# Editing a minibinder against a DnaA C-terminal domain-containing protein

The target was the chromosomal replication initiator DnaA C-terminal domain-containing protein from a Bacteroidales bacterium, or possibly one domain of it.

Target sequence: MDKINIELHENCENWVMYEFAKRLGITPMQLIAPNKKPRISDVRQLYCKLRYELHGLTFVELGEELGRAHTTVRYGVLRINDLLRLNDKRTLAMWNRVRDISELPI

Starting binder sequence: SPEKAFKEAIKKINKKGKKELAKAGTDKAKRFAVRKAYKSSVKSALEALVKSGNKAAKKYYNKYKDKLSLEAIGFVVAILLEHMKSQ

Folding the sequences together gives this model.
Amino acid sequence: MDKINIELHENCENWVMYEFAKRLGITPMQLIAPNKKPRISDVRQLYCKLRYELHGLTFVELGEELGRAHTTVRYGVLRINDLLRLNDKRTLAMWNRVRDISELPI
Amino acid sequence: SPEKAFKEAIKKINKKGKKELAKAGTDKAKRFAVRKAYKSSVKSALEALVKSGNKAAKKYYNKYKDKLSLEAIGFVVAILLEHMKSQ
Repeated sequence: MDKINIELHENCENWVMYEFAKRLGITPMQLIAPNKKPRISDVRQLYCKLRYELHGLTFVELGEELGRAHTTVRYGVLRINDLLRLNDKRTLAMWNRVRDISELPI
Repeated sequence: SPEKAFKEAIKKINKKGKKELAKAGTDKAKRFAVRKAYKSSVKSALEALVKSGNKAAKKYYNKYKDKLSLEAIGFVVAILLEHMKSQ
């Protein structure tokens, strides 16, 4: 059964964010909310990488999606790229689950 | 029927969007233009379906019209396609 829970979508108006969160087993609200957990921060930074590097959003557009300053978004992309360069196993595994998500809701 | 026309329009719009993204590569300005054109095309298809009298289309288009971002449009299209499935 592949039905979508329409009522849950009303709390996330972003299909890409919904799909990204679903693939990583979290909620879209965890990406937006000020969450103190380091794992969620890493996941959010991966979302920024996907949107900036592959989907072509600006840091300002991403800041608006996430309720964060564009400089925080920029720093996050740089940091998560460092983790990937160092072959951080958890970060790489997460990236491989989401890297093919399209910016169009196809 | 208007529903069949909508399904075919979305299919064509999705195919074109995929092609245009592939052509754009890493060019952010081109990717932005593709997103803008895709959004405009889907919005037009939605408006045509609303104009035809489809009640679900009217409900969900009106619900999201102030927030018809590209990302929100994905939810509206998915919902409408689900409503159009036969029993």

All structures and binding outcomes described here were computed rather than measured.

Candidate 1. E71Y ranked worse than the starting design. On binder helix 4, Glu71 had formed a salt bridge with target Arg51 and a backbone-to-backbone hydrogen bond with target Trp15. Tyrosine still hydrogen-bonded to Arg51 and reached target Val16, but this apparently did not repay the loss of the charge pair and the backbone bond.

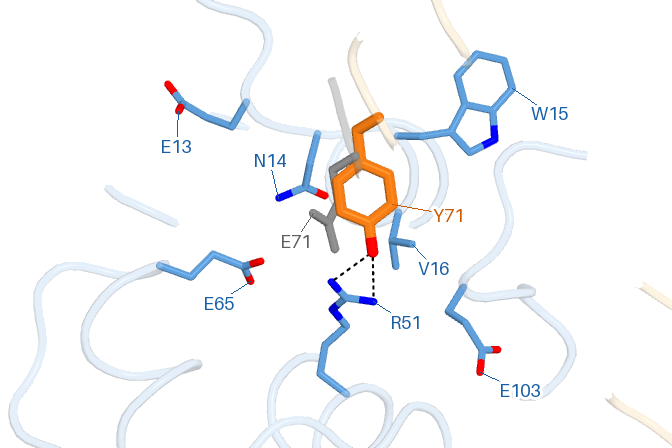
E71Y near target Trp15, Val16 and Arg51, with the old side chain gray, the new one orange and target residues blue. Here and below, any dashes link polar atoms that lie close in one sampled model; the description keeps to bonds found in a majority of the models.

Candidate 2. The predicted effect of R35H was negative. From binder helix 2, Arg35 had hydrogen-bonded to the backbone of target His55 and lain against target Glu103 and Leu104. The variant could not be placed reliably, but histidine is probably too short to span those partners.

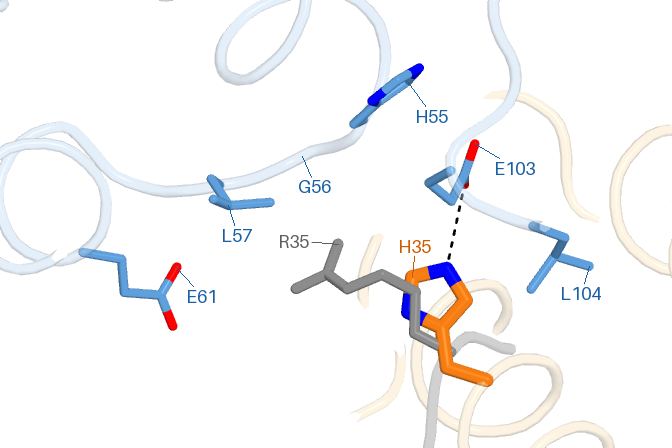
R35H beside target His55, Glu103 and Leu104.

Candidate 3. N14L+K18Y was expected to reduce affinity. On binder helix 1, Asn14 had rested against target Ile106, which binder Lys18 only grazed. No dependable binding arrangement emerged, and the effects of the two edits could not be separated.

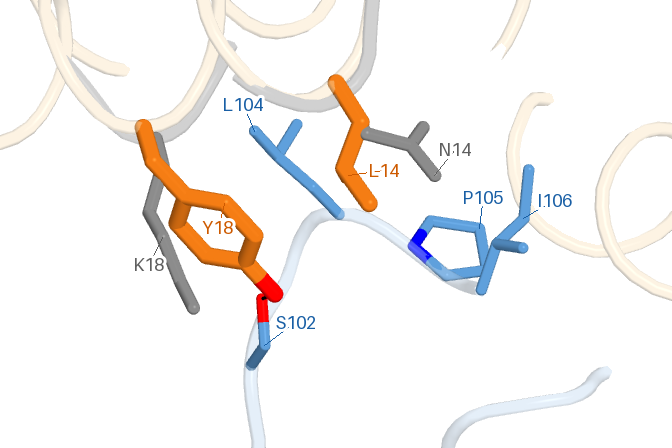
N14L+K18Y near target Leu104, Pro105 and Ile106.

Candidate 4. Y38M+F75N ranked far better and became the working design. On binder helix 2, Tyr38 had touched target Leu104 and Pro105, whereas Met38 met Glu103. On helix 4, the broad packing of Phe75 gave way to hydrogen bonds from Asn75 to the backbone of target Cys12 and Trp15. The binder also shifted, bringing its Ile10 and Lys11 onto the target's C-terminal tail and taking its Leu21 off. Neither edit could be credited alone.

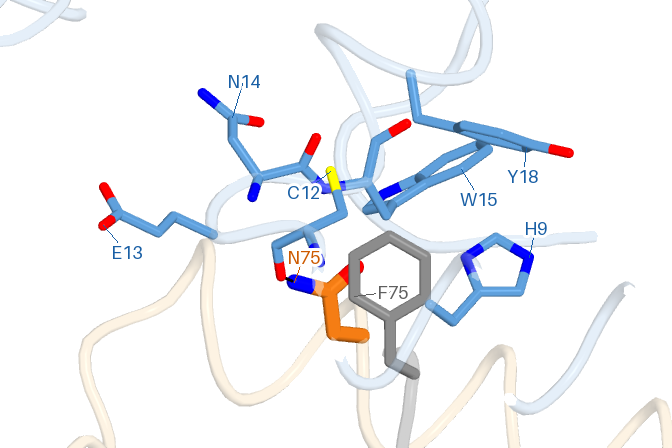
F75N among target Cys12, Trp15 and Tyr18.

Candidate 5. A72P had a strongly negative predicted effect. Both residues merely brushed target Glu13, so the contacts did little to explain it. Proline lacks an amide hydrogen and restricts the backbone, which may have disturbed this part of binder helix 4.

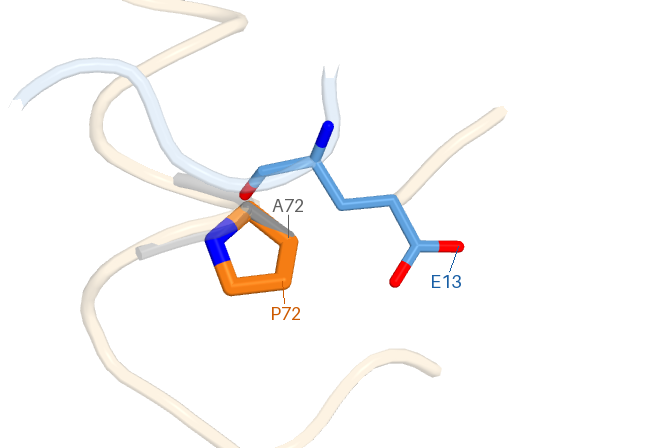
A72P next to target Glu13.

Candidate 6. N14P+A72N ranked far worse than the working design. Binder Asn14 had contacted target Ser102 and hydrogen-bonded to the backbone of target Leu104. Proline kept only the packing against Leu104 and may have strained helix 1. Binder Asn72, like alanine, scarcely reached target Glu13, so the proline was the likelier cause, though it was not tested alone.

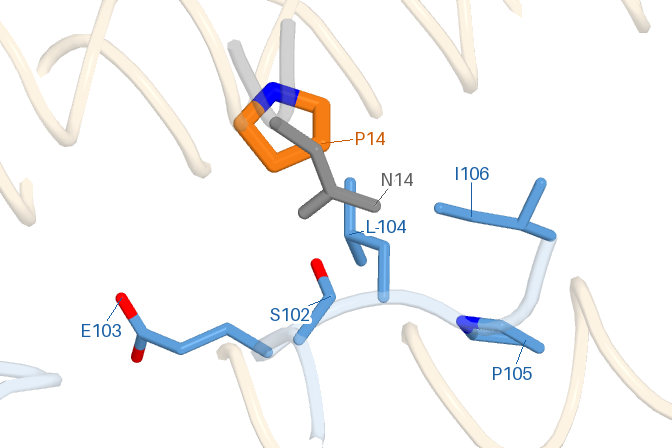
N14P beside target Ser102 and Leu104.

Candidate 7. N14L alone was expected to reduce affinity sharply. The variant had no trustworthy placement on the target. Leucine is close to asparagine in size, but its side chain cannot hydrogen-bond to the backbone of target Leu104, which suggested that the polar amide of binder Asn14 mattered.

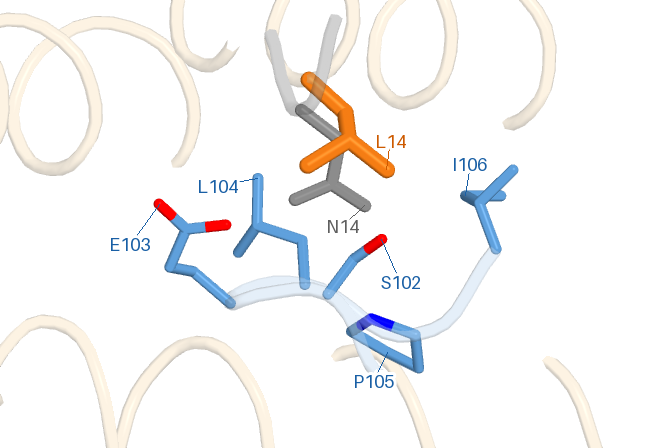
N14L near target Ser102, Leu104 and Ile106.

Candidate 8. For R31Y+I79Y, the predicted effect was strongly negative. Arg31, on binder helix 2, had hydrogen-bonded to the backbone of target Tyr52, while Ile79, on helix 4, had leaned on target His9 and Glu10. The new complex was too uncertain to interpret. Losing the arginine's bond or crowding either site with a ring could have been responsible.

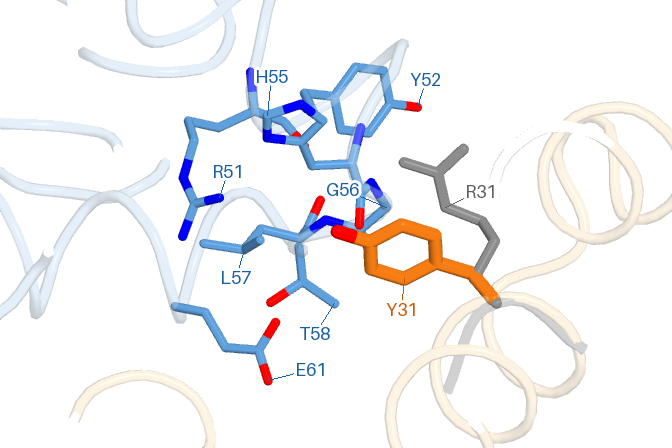
R31Y, overlaid on the earlier design's pose, near target Tyr52, Gly56 and Leu57.

Candidate 9. L21I ranked better and was carried forward. On binder helix 1, Leu21 had touched target His55, and isoleucine extended that contact to Gly56. Branching closer to the backbone plausibly fitted the surface that glycine leaves open. Elsewhere, binder Ser86 picked up target Met1.

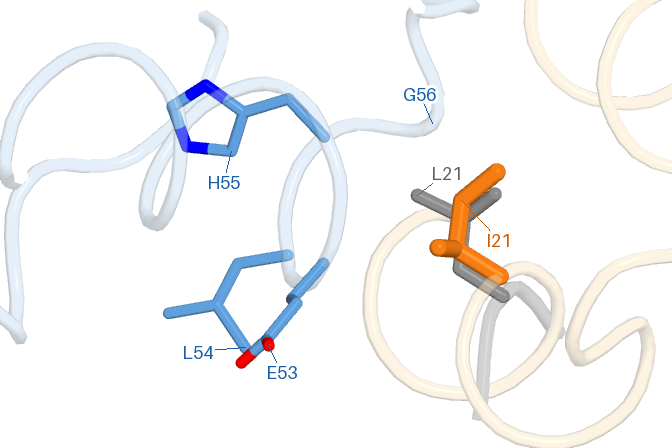
L21I against target His55 and Gly56.

Candidate 10. K67H ranked about the same and was not kept. Lys67, in a binder loop, had formed a salt bridge with target Glu13, while histidine found no lasting partner. Some packing on the target's N-terminal stretch also disappeared, so these contacts seemed to contribute little.

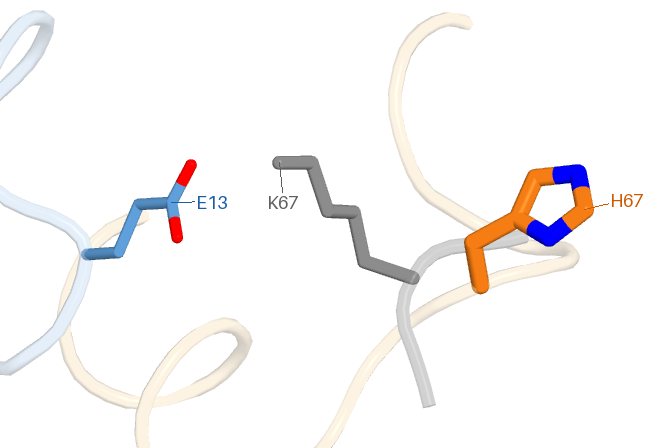
K67H near target Glu13.

Candidate 11. N75Y was expected to enhance affinity, and it entered the working design. Like asparagine, binder Tyr75 hydrogen-bonded to the backbone of target Cys12. It gave up the bond to Trp15 but extended its packing to target Ile6, Leu8, Asn14 and Tyr18. Binder Glu71 and Ala72 also regained backbone bonds to target Trp15 and Glu13, respectively. A ring with a polar tip appeared to suit this largely hydrophobic patch with exposed backbone.

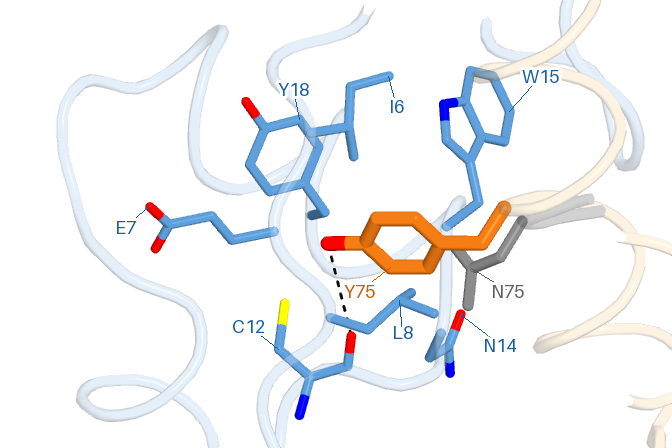
N75Y among target Ile6, Leu8, Cys12, Trp15 and Tyr18.

Candidate 12. With E71Q, the binder ranked worse. The neutral amide still touched target Asn14 but lost the salt bridge to Arg51 and the backbone bond to Trp15, and binder Tyr75 shed part of its packing. Relief from the nearby negative charges of target Glu65 and Glu103 apparently did not compensate.

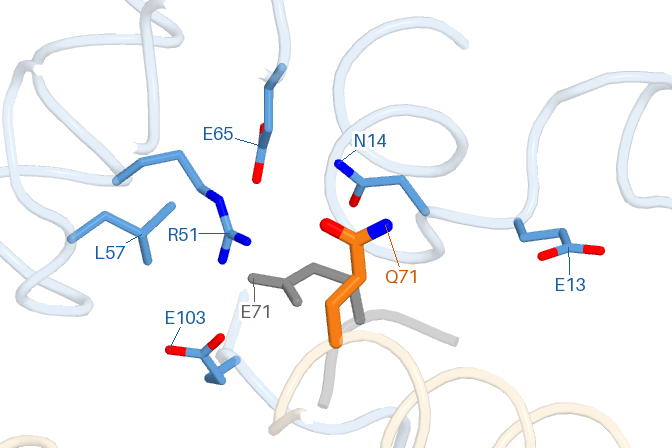
E71Q near target Arg51, Glu65 and Glu103.

Candidate 13. The predicted effect of I79T was neutral, and the working design kept isoleucine. Binder Ile79 had contacted target Ile4 and Ile6, while the smaller threonine retained only Ile6. The Ile4 contact therefore looked dispensable.

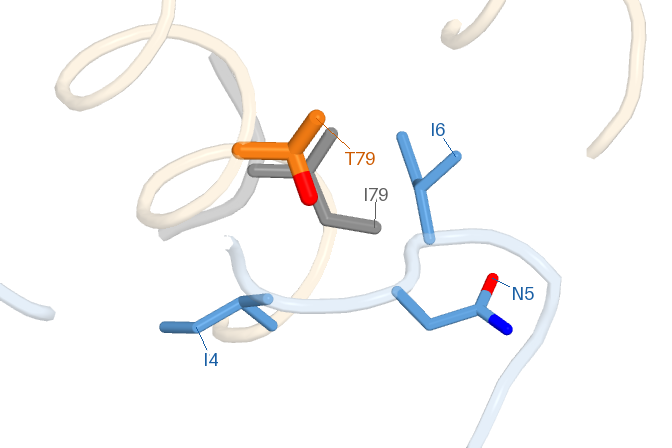
I79T beside target Ile4, Asn5 and Ile6.

Candidate 14. M38S+Y75F was expected to reduce affinity greatly, and no credible pose was found. Serine would offer less surface to target Glu103 than binder Met38 had, and phenylalanine lacks the hydroxyl that probably linked binder Tyr75 to target Cys12. Either loss, or both, might have explained the result.

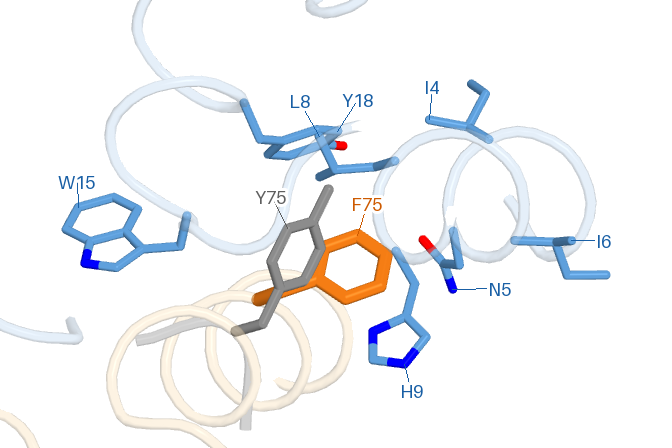
Y75F among target Ile6, Leu8, Trp15 and Tyr18.

Candidate 15. V42W ranked far worse. Val42, on binder helix 2, had sat against target Leu104. The variant's position on the target remained unresolved, but a bulky indole probably could not fit the space that valine had occupied.

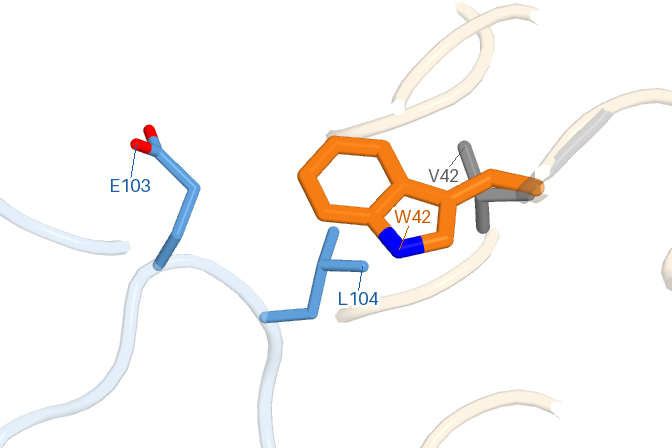
V42W, overlaid on the earlier design's pose, near target Glu103 and Leu104.

Candidate 16. M38I+L70I had a negative predicted effect. Binder Met38 had packed against target Glu103, whereas Ile38 only skimmed it and Leu104. On binder helix 4, Ile70 kept leucine's contact with Glu103, while binder Asn14 lost its hydrogen bond to target Ser102. A looser fit along the target's tail was plausible, although neither edit was isolated.

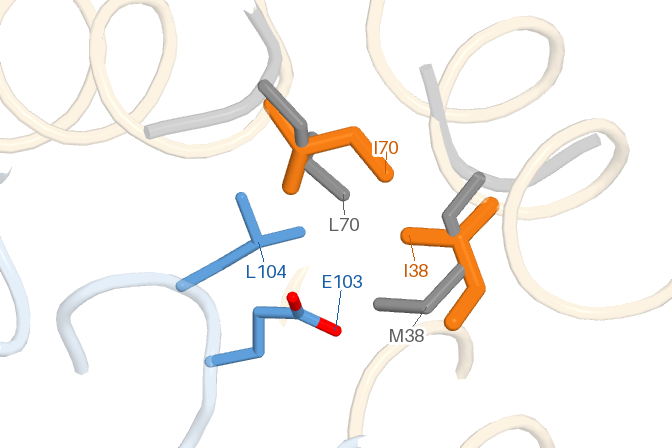
M38I+L70I beside target Glu103 and Leu104.

Candidate 17. E71D was expected to reduce affinity. Aspartate preserved the salt bridge with target Arg51, yet the backbone bond to Trp15 disappeared and binder Tyr75 lost touch with target Leu8 and Tyr18. Charge alone seemed insufficient: glutamate's extra length may have let the salt bridge and backbone bond form together.

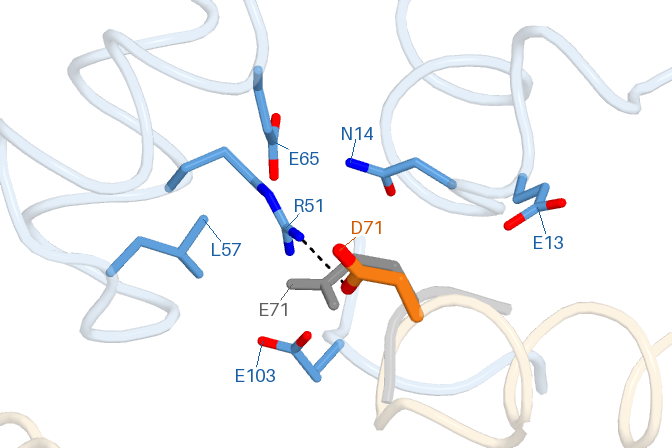
E71D near target Asn14, Arg51 and Glu65.

Candidate 18. L70G ranked worse. Binder Leu70 had rested on target Glu103, and glycine made no stable contact. Binder Ile10 and Met38 also lost packing on the target's tail, and binder Glu71 lost its bond to target Trp15. Removing the side chain and making helix 4 more flexible may both have contributed.

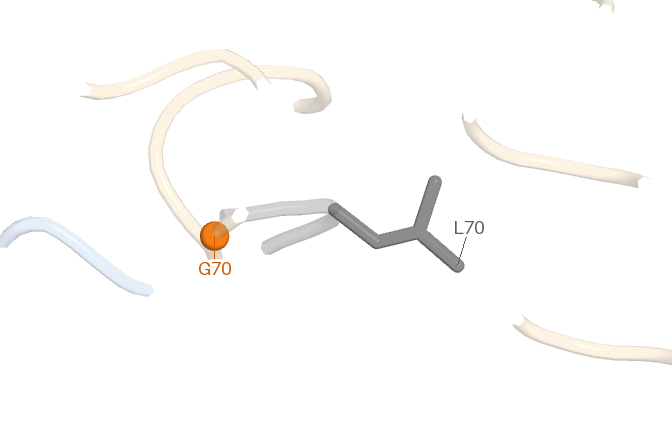
L70G, with the old binder overlaid on the new pose and no target residue close enough to draw.

The best design carried L21I+Y38M+F75Y relative to the start, and it ranked far better than that design, with a confidently predicted interface.

Final binder sequence: SPEKAFKEAIKKINKKGKKEIAKAGTDKAKRFAVRKAMKSSVKSALEALVKSGNKAAKKYYNKYKDKLSLEAIGYVVAILLEHMKSQ

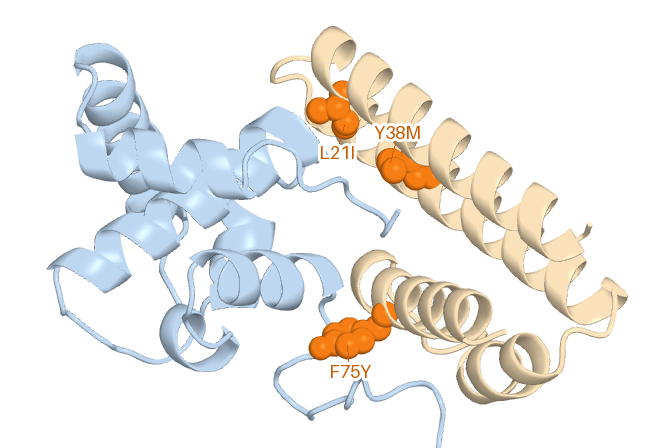
The whole final complex, with the target pale blue, the binder pale orange and side chains that differ from the start as orange spheres.

The predictions favored a binder that combined hydrogen bonds to the target's backbone with closely fitted packing. On binder helix 4, that meant tyrosine at 75, against target Ile6, Leu8, Trp15 and Tyr18, and glutamate at 71, paired with target Arg51. Every replacement at 71 lost the backbone bond to Trp15. The target's Tyr52 to Leu57 segment was served by the binder's long hydrogen-bond donors Arg31 and Arg35 and its branched Ile21. Along the target's tail, the favored binder residues were a polar amide at Asn14, hydrophobic Met38 and Leu70, and compact Val42, though positions 31 and 38 were only changed in pairs. Binder positions 67 and 79 tolerated histidine and threonine, respectively. The predictions argued against proline or glycine at the helical sites tried, a large ring at 42, and removing or shortening the polar side chains at 14, 35 and 71.